Side chains at a minibinder interface

The target is a polyketide cyclase/dehydrase from Mycosphaerellaceae, or one domain of it: MVLIHTQIEIAAPPEKVRDIFLDFPKLSEWHKGLFKAIEYAPGKTTADVGDKLKVIGEGMTFEPIVLENSPAKLEWRGSLPYIFTGIHSYQFRPSQKNPGHTTLVQEENFTGLLSPLMWTSFGSSTKAGFEKLNADLKAKVESS

The starting design is a minibinder of 74 residues: SQKEKEILLDNINRALDFLYYRKPRMQAELAEAKKQEQTAETKAKIAELKKKLAIVDLMIKMMLDLRAAVRAAN

Predicted complex (target, then binder):
């Protein structure tokens, strides 16, 4: 089991951060890096529990299943059974340091046959990709 | 079952696609590092990249061996 943890302070209320992030059709306007695109299930404009999203990353497209989408948290599970399972989350926490602001937490918990080897080869670049997304979202939210 | 076999083969092929996409990019990064002045810092970067590439090659071998075993199973 491998955990990747990142966080960033965003000068906006959690609901604003969440609403901008969940506007997936506009993702490519403010972020280039971790994701090329995120698409809702066919015919949908929301990410409901059980929905299969389409996430287009660099070198890999996968179809995670939404585990939670609440005001506090978006979480999904992506899986290549037996080889790799990832639980990816975005938490929109009220900031303890800056009242009225958001502490955005982005995490991945992954397991499977390849997970320790993938961590060794790609872990630092993956974490950097999370940090890039966090910074891009911060910039988008704070300029809106 | 046959459906489980097909899912596993598809997943192995997806993992291989990812590894084959990333490997040449890491090789290019290594080649670029070798062009730089060889200080203690650049030598450490080269050693790190070589280690990461060796592990990528191990993962490719593991996936190829698994695929062959799955294809051979009834």
């Amino acid at each position: 089991m491998v955990l990747i943890h990142t966080q960033i302070e965003i000068a906006a209320p959690p609901e604003k951060v969440r609403d901008i992030f969940l506007d997936f059709p506009k993702l490519s306007e403010w972020h280039k890096g971790l994701f090329k695109a995120i698409e809702y299930a066919p015919g949908k404009t929301t990410a409901d529990v059980g929905d299969k999203l389409k996430v287009i990353g660099e070198g890999m497209t996968f179809e995670p299943i939404v585990l939670e989408n609440s005001p506090a948290k978006l979480e999904w599970r992506g899986s290549l059974p037996y080889i790799f399972t990832g639980i990816h989350s975005y938490q929109f926490r009220p900031s303890q340091k800056n009242p009225g602001h958001t502490t955005l937490v982005q995490e991945e918990n992954f397991t499977g046959l390849l997970s320790p080897l993938m961590w060794t080869s790609f872990g630092s670049s993956t974490k950097a990709g999370f940090e890039k997304l966090n910074a891009d979202l911060k910039a988008k939210v704070e300029s809106s | 079952s046959q459906k489980e076999k097909e899912i596993l083969l598809d997943n192995i092929n997806r993992a291989l696609d990812f590894l084959y996409y990333r490997k040449p990019r890491m090789q290019a990064e290594l080649a670029e590092a070798k062009k730089q002045e060889q200080t203690a810092e650049t030598k450490a970067k080269i050693a790190e990249l070589k280690k990461k590439l060796a592990i990528v090659d191990l993962m490719i071998k593991m996936m190829l061996d698994l695929r062959a075993a799955v294809r051979a199973a009834n």

The target's site is largely hydrophobic, with Met60, Leu80 and Ile83 on strands and a helical stretch running through Leu117, Ser121 and Phe122. Its loops add Glu58, Pro81 and Tyr82. Two binder helices lie across this surface. All structures and outcomes here come from computer prediction, not measurement.

Each trial makes one mutation in the working design, meaning the best binder so far.

Problem: Suppose we might order the Asn11 to Ser variant. Does it bind better or worse than the starting design?

Solution: Far better, by prediction, and it becomes the working design. On the first helix, serine keeps asparagine's contact with target Leu80 and adds a hydrogen bond to the backbone of Pro81. Binder Ile7 also gains contact with target Pro81 and Tyr82, suggesting that the smaller side chain lets the helix settle against this loop.

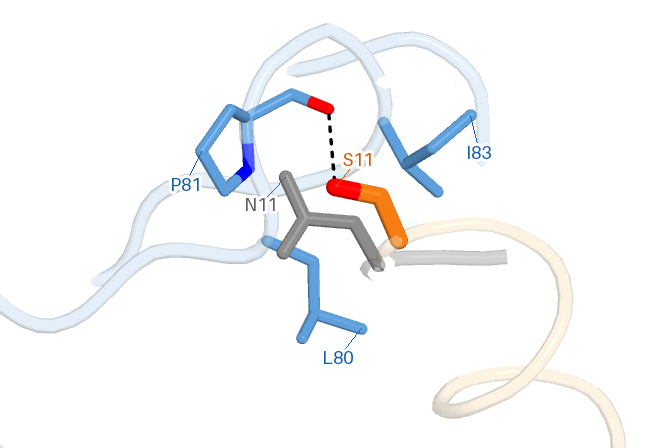
Asn11 to Ser, with the old side chain in gray, the new in orange, and target Leu80, Pro81 and Ile83 in blue. Each close-up shows one of several predicted models, with close polar atoms joined by dashes; the text goes by what most predictions agree on, which may be fewer bonds.

Problem: Met63 to Tyr would impair recognition of the target. True?

Solution: Not true; predicted recognition holds steady, and Met63 stays. Either side chain reaches from the second helix to target Ile83 and Leu114. Contacts gained elsewhere may offset those lost with target Leu117.

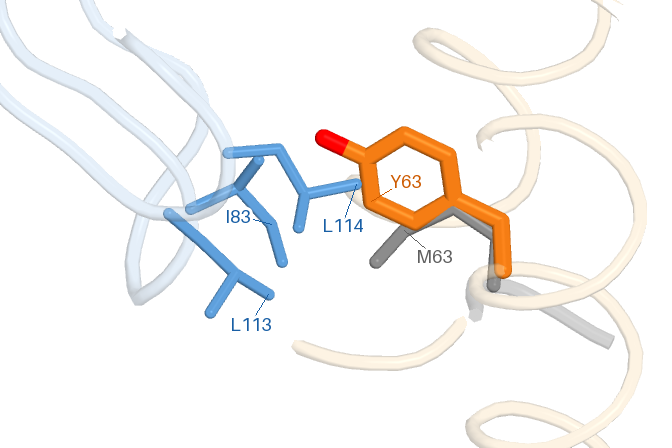
Met63 to Tyr, beside target Ile83, Leu113 and Leu114.

Problem: Which word fits binding after Glu4 to Ile, stronger or weaker?

Solution: Neither; it is computed to be about equal, so Glu4 remains. Early in the first helix, glutamate only grazes target Tyr82, whereas isoleucine rests against it. The added contact brings no evident benefit.

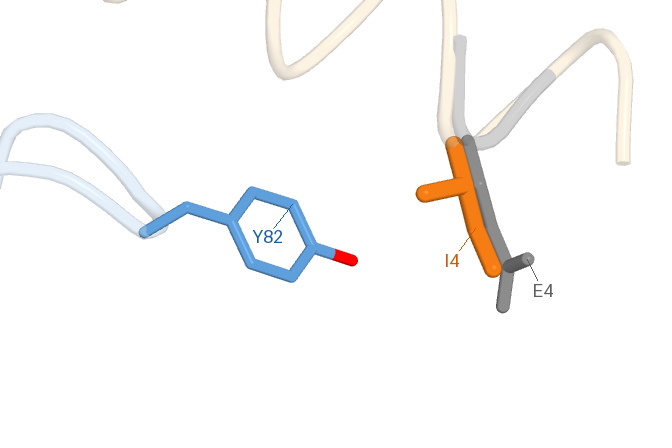
Glu4 to Ile, with target Tyr82.

Problem: Is complex formation favored or disfavored by Lys52 to Thr?

Solution: Disfavored, in the prediction, and we keep Lys52. This second-helix lysine hydrogen bonds to target Ser124 and, through its own backbone, to Ser121. Threonine makes its own bonds to target Ser121 and touches Thr120 and Phe122, but gives up Ser124. Its shorter reach may be the cost, along with hydrophobic contacts lost by binder Phe18, Leu19 and Leu58.

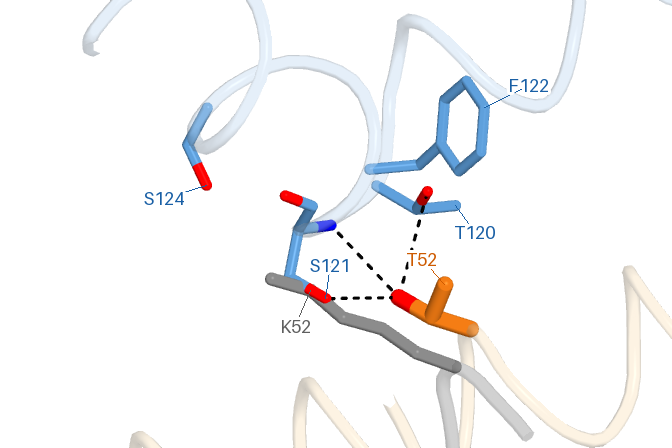
Lys52 to Thr, near target Thr120, Ser121, Phe122 and Ser124.

Problem: Can you tell me whether the Ile12 to Val variant binds less or more avidly than the working design?

Solution: About equally avidly, as modelled, so Ile12 stays. Both side chains merely brush target Ile83 from the first helix, which may be why trimming a carbon matters little.

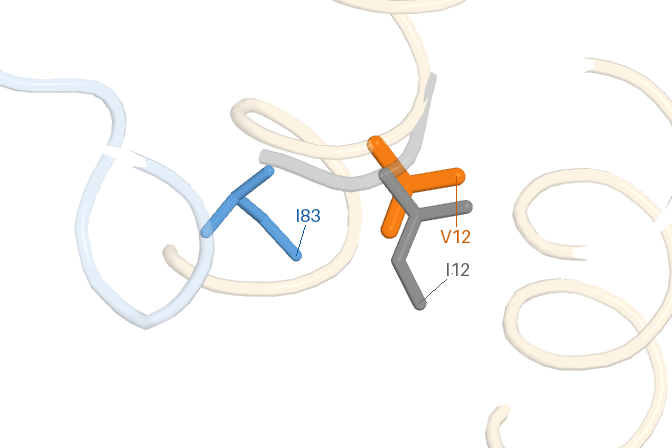
Ile12 to Val, with target Ile83.

Problem: How does the Leu19 to Ile variant bind compared with the working design?

Solution: It is expected to bind much the same, and Leu19 is retained. Both isomers lean on target Phe122 from the first helix. Binder Lys52 loses its backbone hydrogen bond to target Ser121, perhaps balanced by new packing from binder Ile55 and Met59.

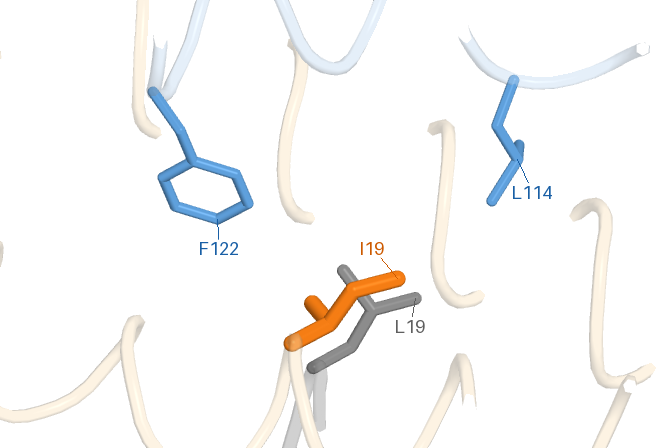
Leu19 to Ile, near target Leu114 and Phe122.

Problem: If we order the Ile55 to Phe variant, should we expect better or worse binding?

Solution: Far worse; predicted binding drops sharply, and the mutation is set aside. On the second helix, isoleucine meets target Leu117, while phenylalanine also reaches Ser121 and Phe122. However, binder Leu58 and Met59 lose target Leu117, and binder Lys52 loses its backbone bond to target Ser121. The bulky ring probably props its neighbors away from the surface.

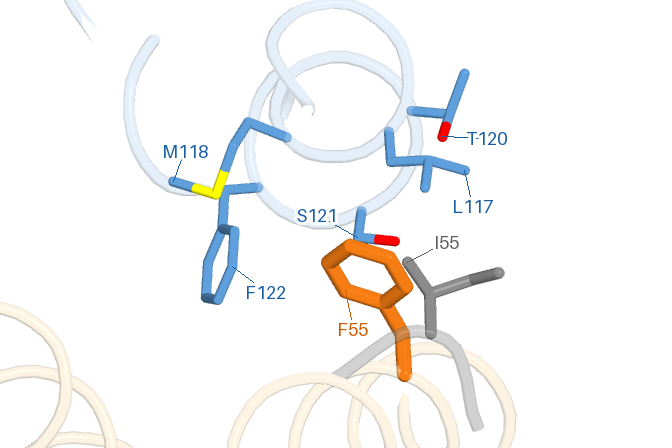
Ile55 to Phe, among target Leu117, Ser121 and Phe122.

Problem: Arg22 to His would impair recognition. Is that so?

Solution: No; recognition is predicted to improve, and His22 joins the working design. Both residues contact target Phe122 from the first helix. Arginine hydrogen bonds to target Ser125, while histidine instead lies against Glu58 and bonds to its backbone. A compact polar ring seems well suited to bridging the target's loop and helix.

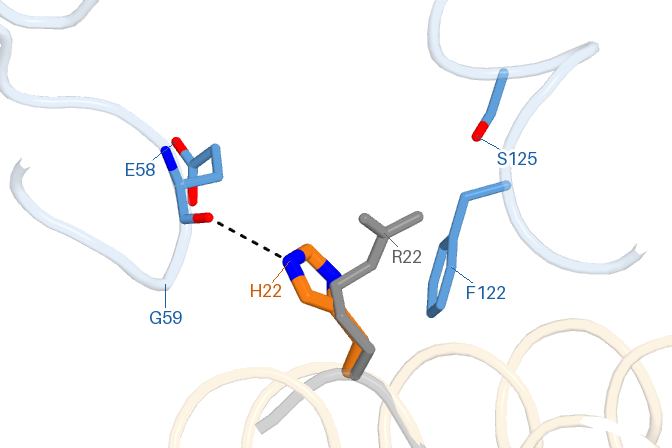
Arg22 to His, with target Glu58, Gly59, Phe122 and Ser125.

Problem: Pick the word for binding after Val56 to Leu: stronger or weaker?

Solution: Neither; the prediction is about level, so Val56 remains. Leucine preserves this second-helix contact with target Phe122 and adds a bond from its backbone to target Ser121, without apparent gain.

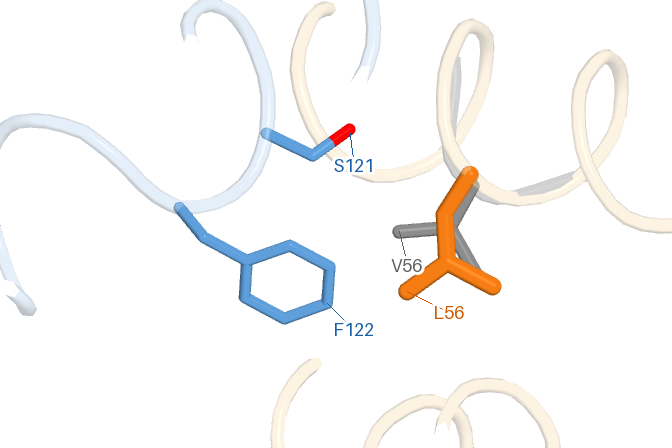
Val56 to Leu, beside target Ser121 and Phe122.

Problem: Does Met62 to Arg favor or disfavor the complex?

Solution: It is computed to disfavor it, and Met62 stays. Both side chains meet target Leu117 from the second helix, so the contacts do not explain the drop. Placing a charge against a hydrophobic patch is one possible cost.

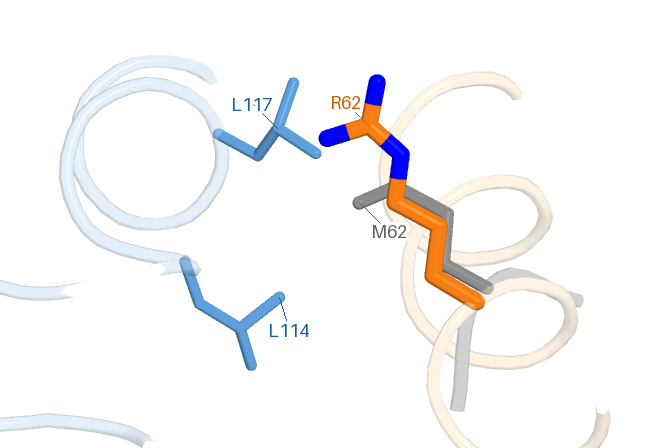
Met62 to Arg, near target Leu114 and Leu117.

Problem: Would you say the Ser11 to Tyr variant binds less or more avidly?

Solution: Far less avidly, by prediction, so we keep Ser11. Tyrosine spreads over target Ser79, Leu80 and Pro81 but forfeits serine's hydrogen bond to the Pro81 backbone. Binder Ile7 and Leu8 also lose contacts with that target loop. Since serine outranks both asparagine and tyrosine, this position appears to suit a small hydrogen bond donor.

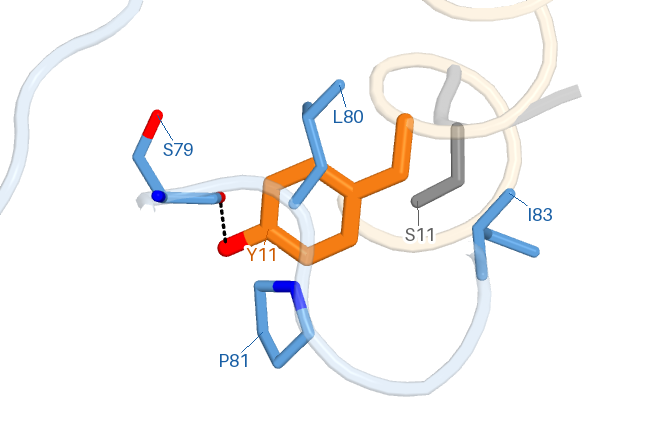
Ser11 to Tyr, with target Ser79, Leu80, Pro81 and Ile83.

Problem: How would you describe binding after Met26 to Trp, relative to the working design?

Solution: It is modelled as weaker, and Met26 remains. Methionine reaches target Phe122 from the first helix, and tryptophan touches Ser121 as well. Binder Lys52, though, loses its hydrogen bonds to target Ser121 and Ser124, so the large ring plausibly disturbs this polar attachment.

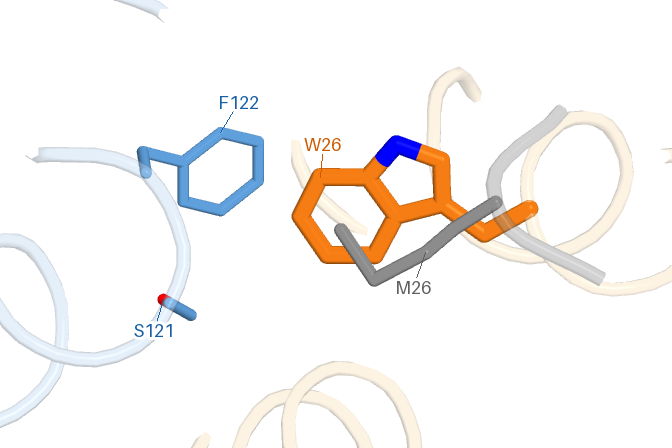
Met26 to Trp, beside target Ser121 and Phe122.

Problem: We are considering an order for the Ile7 to Thr variant. Does it bind better or worse?

Solution: Neither; predicted binding is about the same, and Ile7 stays. Threonine maintains the first helix's contacts with target Pro81 and Tyr82, so a smaller, more polar branched residue seems sufficient.

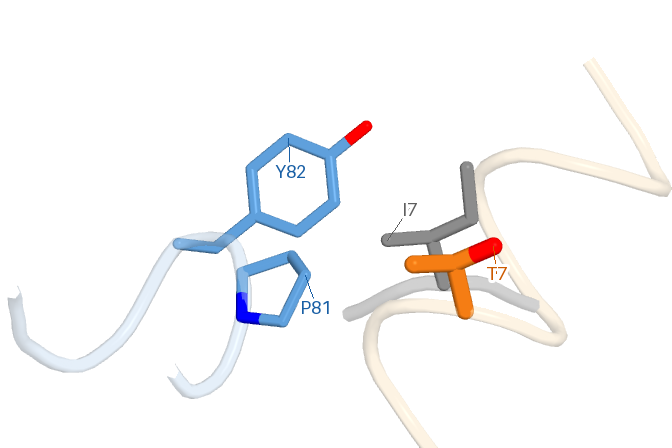
Ile7 to Thr, with target Pro81 and Tyr82.

Problem: Lys52 to Leu would impair recognition. True or false?

Solution: True; the computed loss is large, and lysine is retained. Leucine still touches target Ser121, but the hydrogen bonds to Ser121 and Ser124 disappear. Threonine, which still bonds to target Ser121, suffers less in its own trial, suggesting that polar contacts matter here.

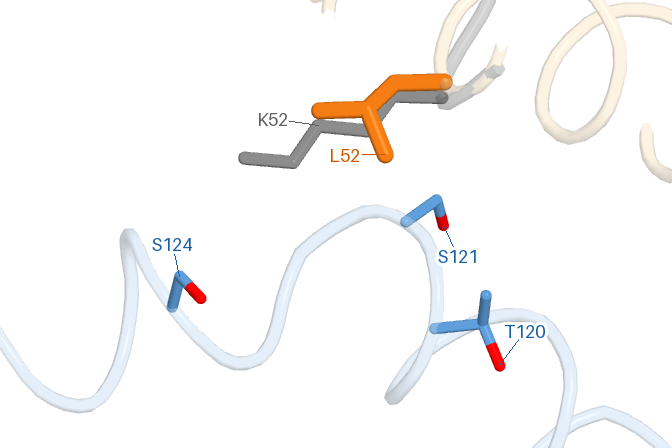
Lys52 to Leu, near target Thr120, Ser121 and Ser124.

Problem: Stronger or weaker: which describes binding after Phe18 to Leu?

Solution: Weaker, as predicted by the modelling, so Phe18 stays. From the first helix, its ring spans target Met60, Met118 and Phe122, while leucine reaches only Met60. Binder Tyr21 and His22 also lose their hydrogen bonds to target Glu58. The ring likely both fills this hydrophobic space and steadies its neighbors.

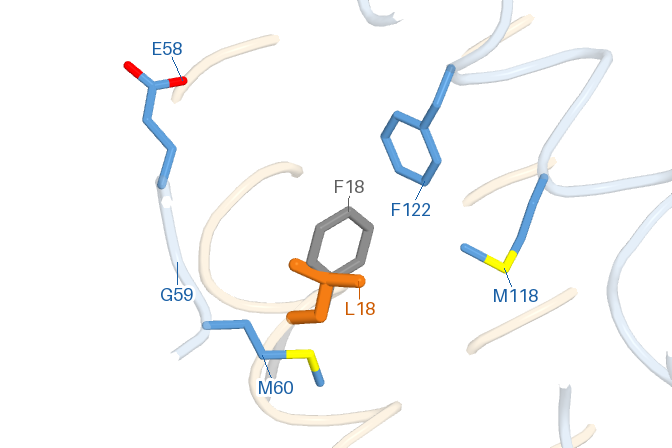
Phe18 to Leu, among target Glu58, Met60, Met118 and Phe122.

Problem: Is formation of the complex favored or disfavored by Lys61 to Gln?

Solution: Neither; predicted formation is essentially unaffected, and Lys61 remains. At this second-helix position, neither residue makes lasting contact with the target, which probably explains the indifference.

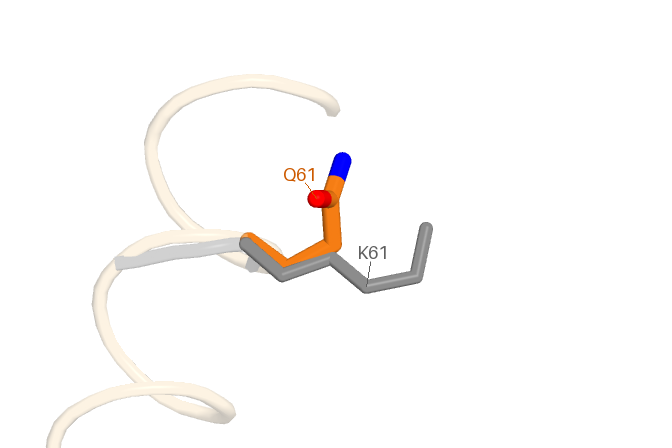
Lys61 to Gln, with no target residue close enough to draw.

Problem: May I ask whether the Ile55 to Ala variant binds less or more avidly?

Solution: More avidly, in the prediction, and Ala55 enters the working design. Alanine gives up isoleucine's contact with target Leu117 but keeps Thr120. Binder Met26 now reaches target Ser121, binder Lys51 meets target Thr120, and the backbone of binder Val56 bonds to target Ser121. Together with the phenylalanine result, this suggests that less bulk here lets the surfaces draw closer.

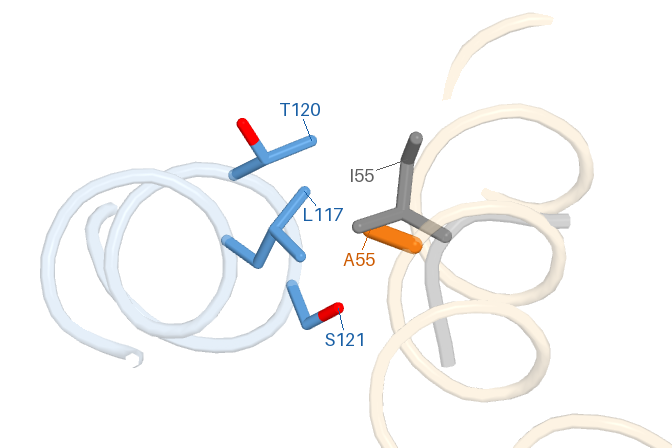
Ile55 to Ala, beside target Leu117, Thr120 and Ser121.

The best design overall combines Asn11 to Ser, Arg22 to His and Ile55 to Ala. It is predicted to bind far better than the start, with a confidently modelled interface.

Its sequence is: SQKEKEILLDSINRALDFLYYHKPRMQAELAEAKKQEQTAETKAKIAELKKKLAAVDLMIKMMLDLRAAVRAAN

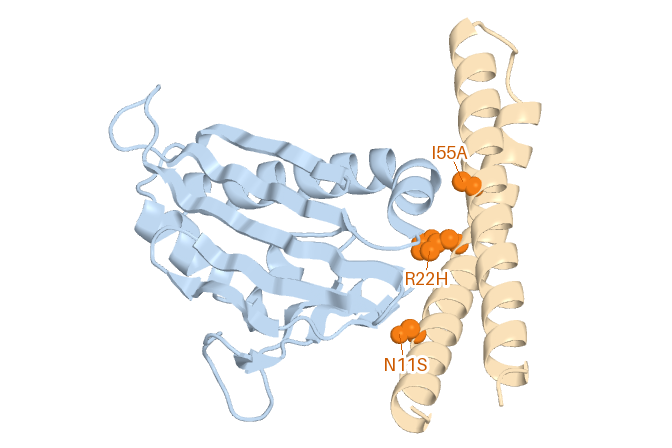
The final complex, with the target in pale blue, the binder in pale orange, and the changed side chains Ser11, His22 and Ala55 as orange spheres.

So what does this target want from a binder? On the first helix, the predictions favor a small hydrogen bond donor at position 11 for the backbone of target Pro81, an aromatic ring at 18 across target Met60, Met118 and Phe122, and histidine at 22 between target Glu58 and Phe122. On the second, they favor lysine's long polar reach at 52 toward target Ser121 and Ser124, a small residue at 55, and hydrophobic side chains at 58, 59, 62 and 63 over the patch around target Leu114 and Leu117.

The predictions tolerate the substitutions tried at binder positions 4, 7, 12, 19, 56, 61 and 63. They disfavor leucine at 18, threonine or leucine at 52, and arginine at 62. They also argue against large rings at 11, 26 and 55, where a side chain gains contacts of its own while its neighbors lose theirs.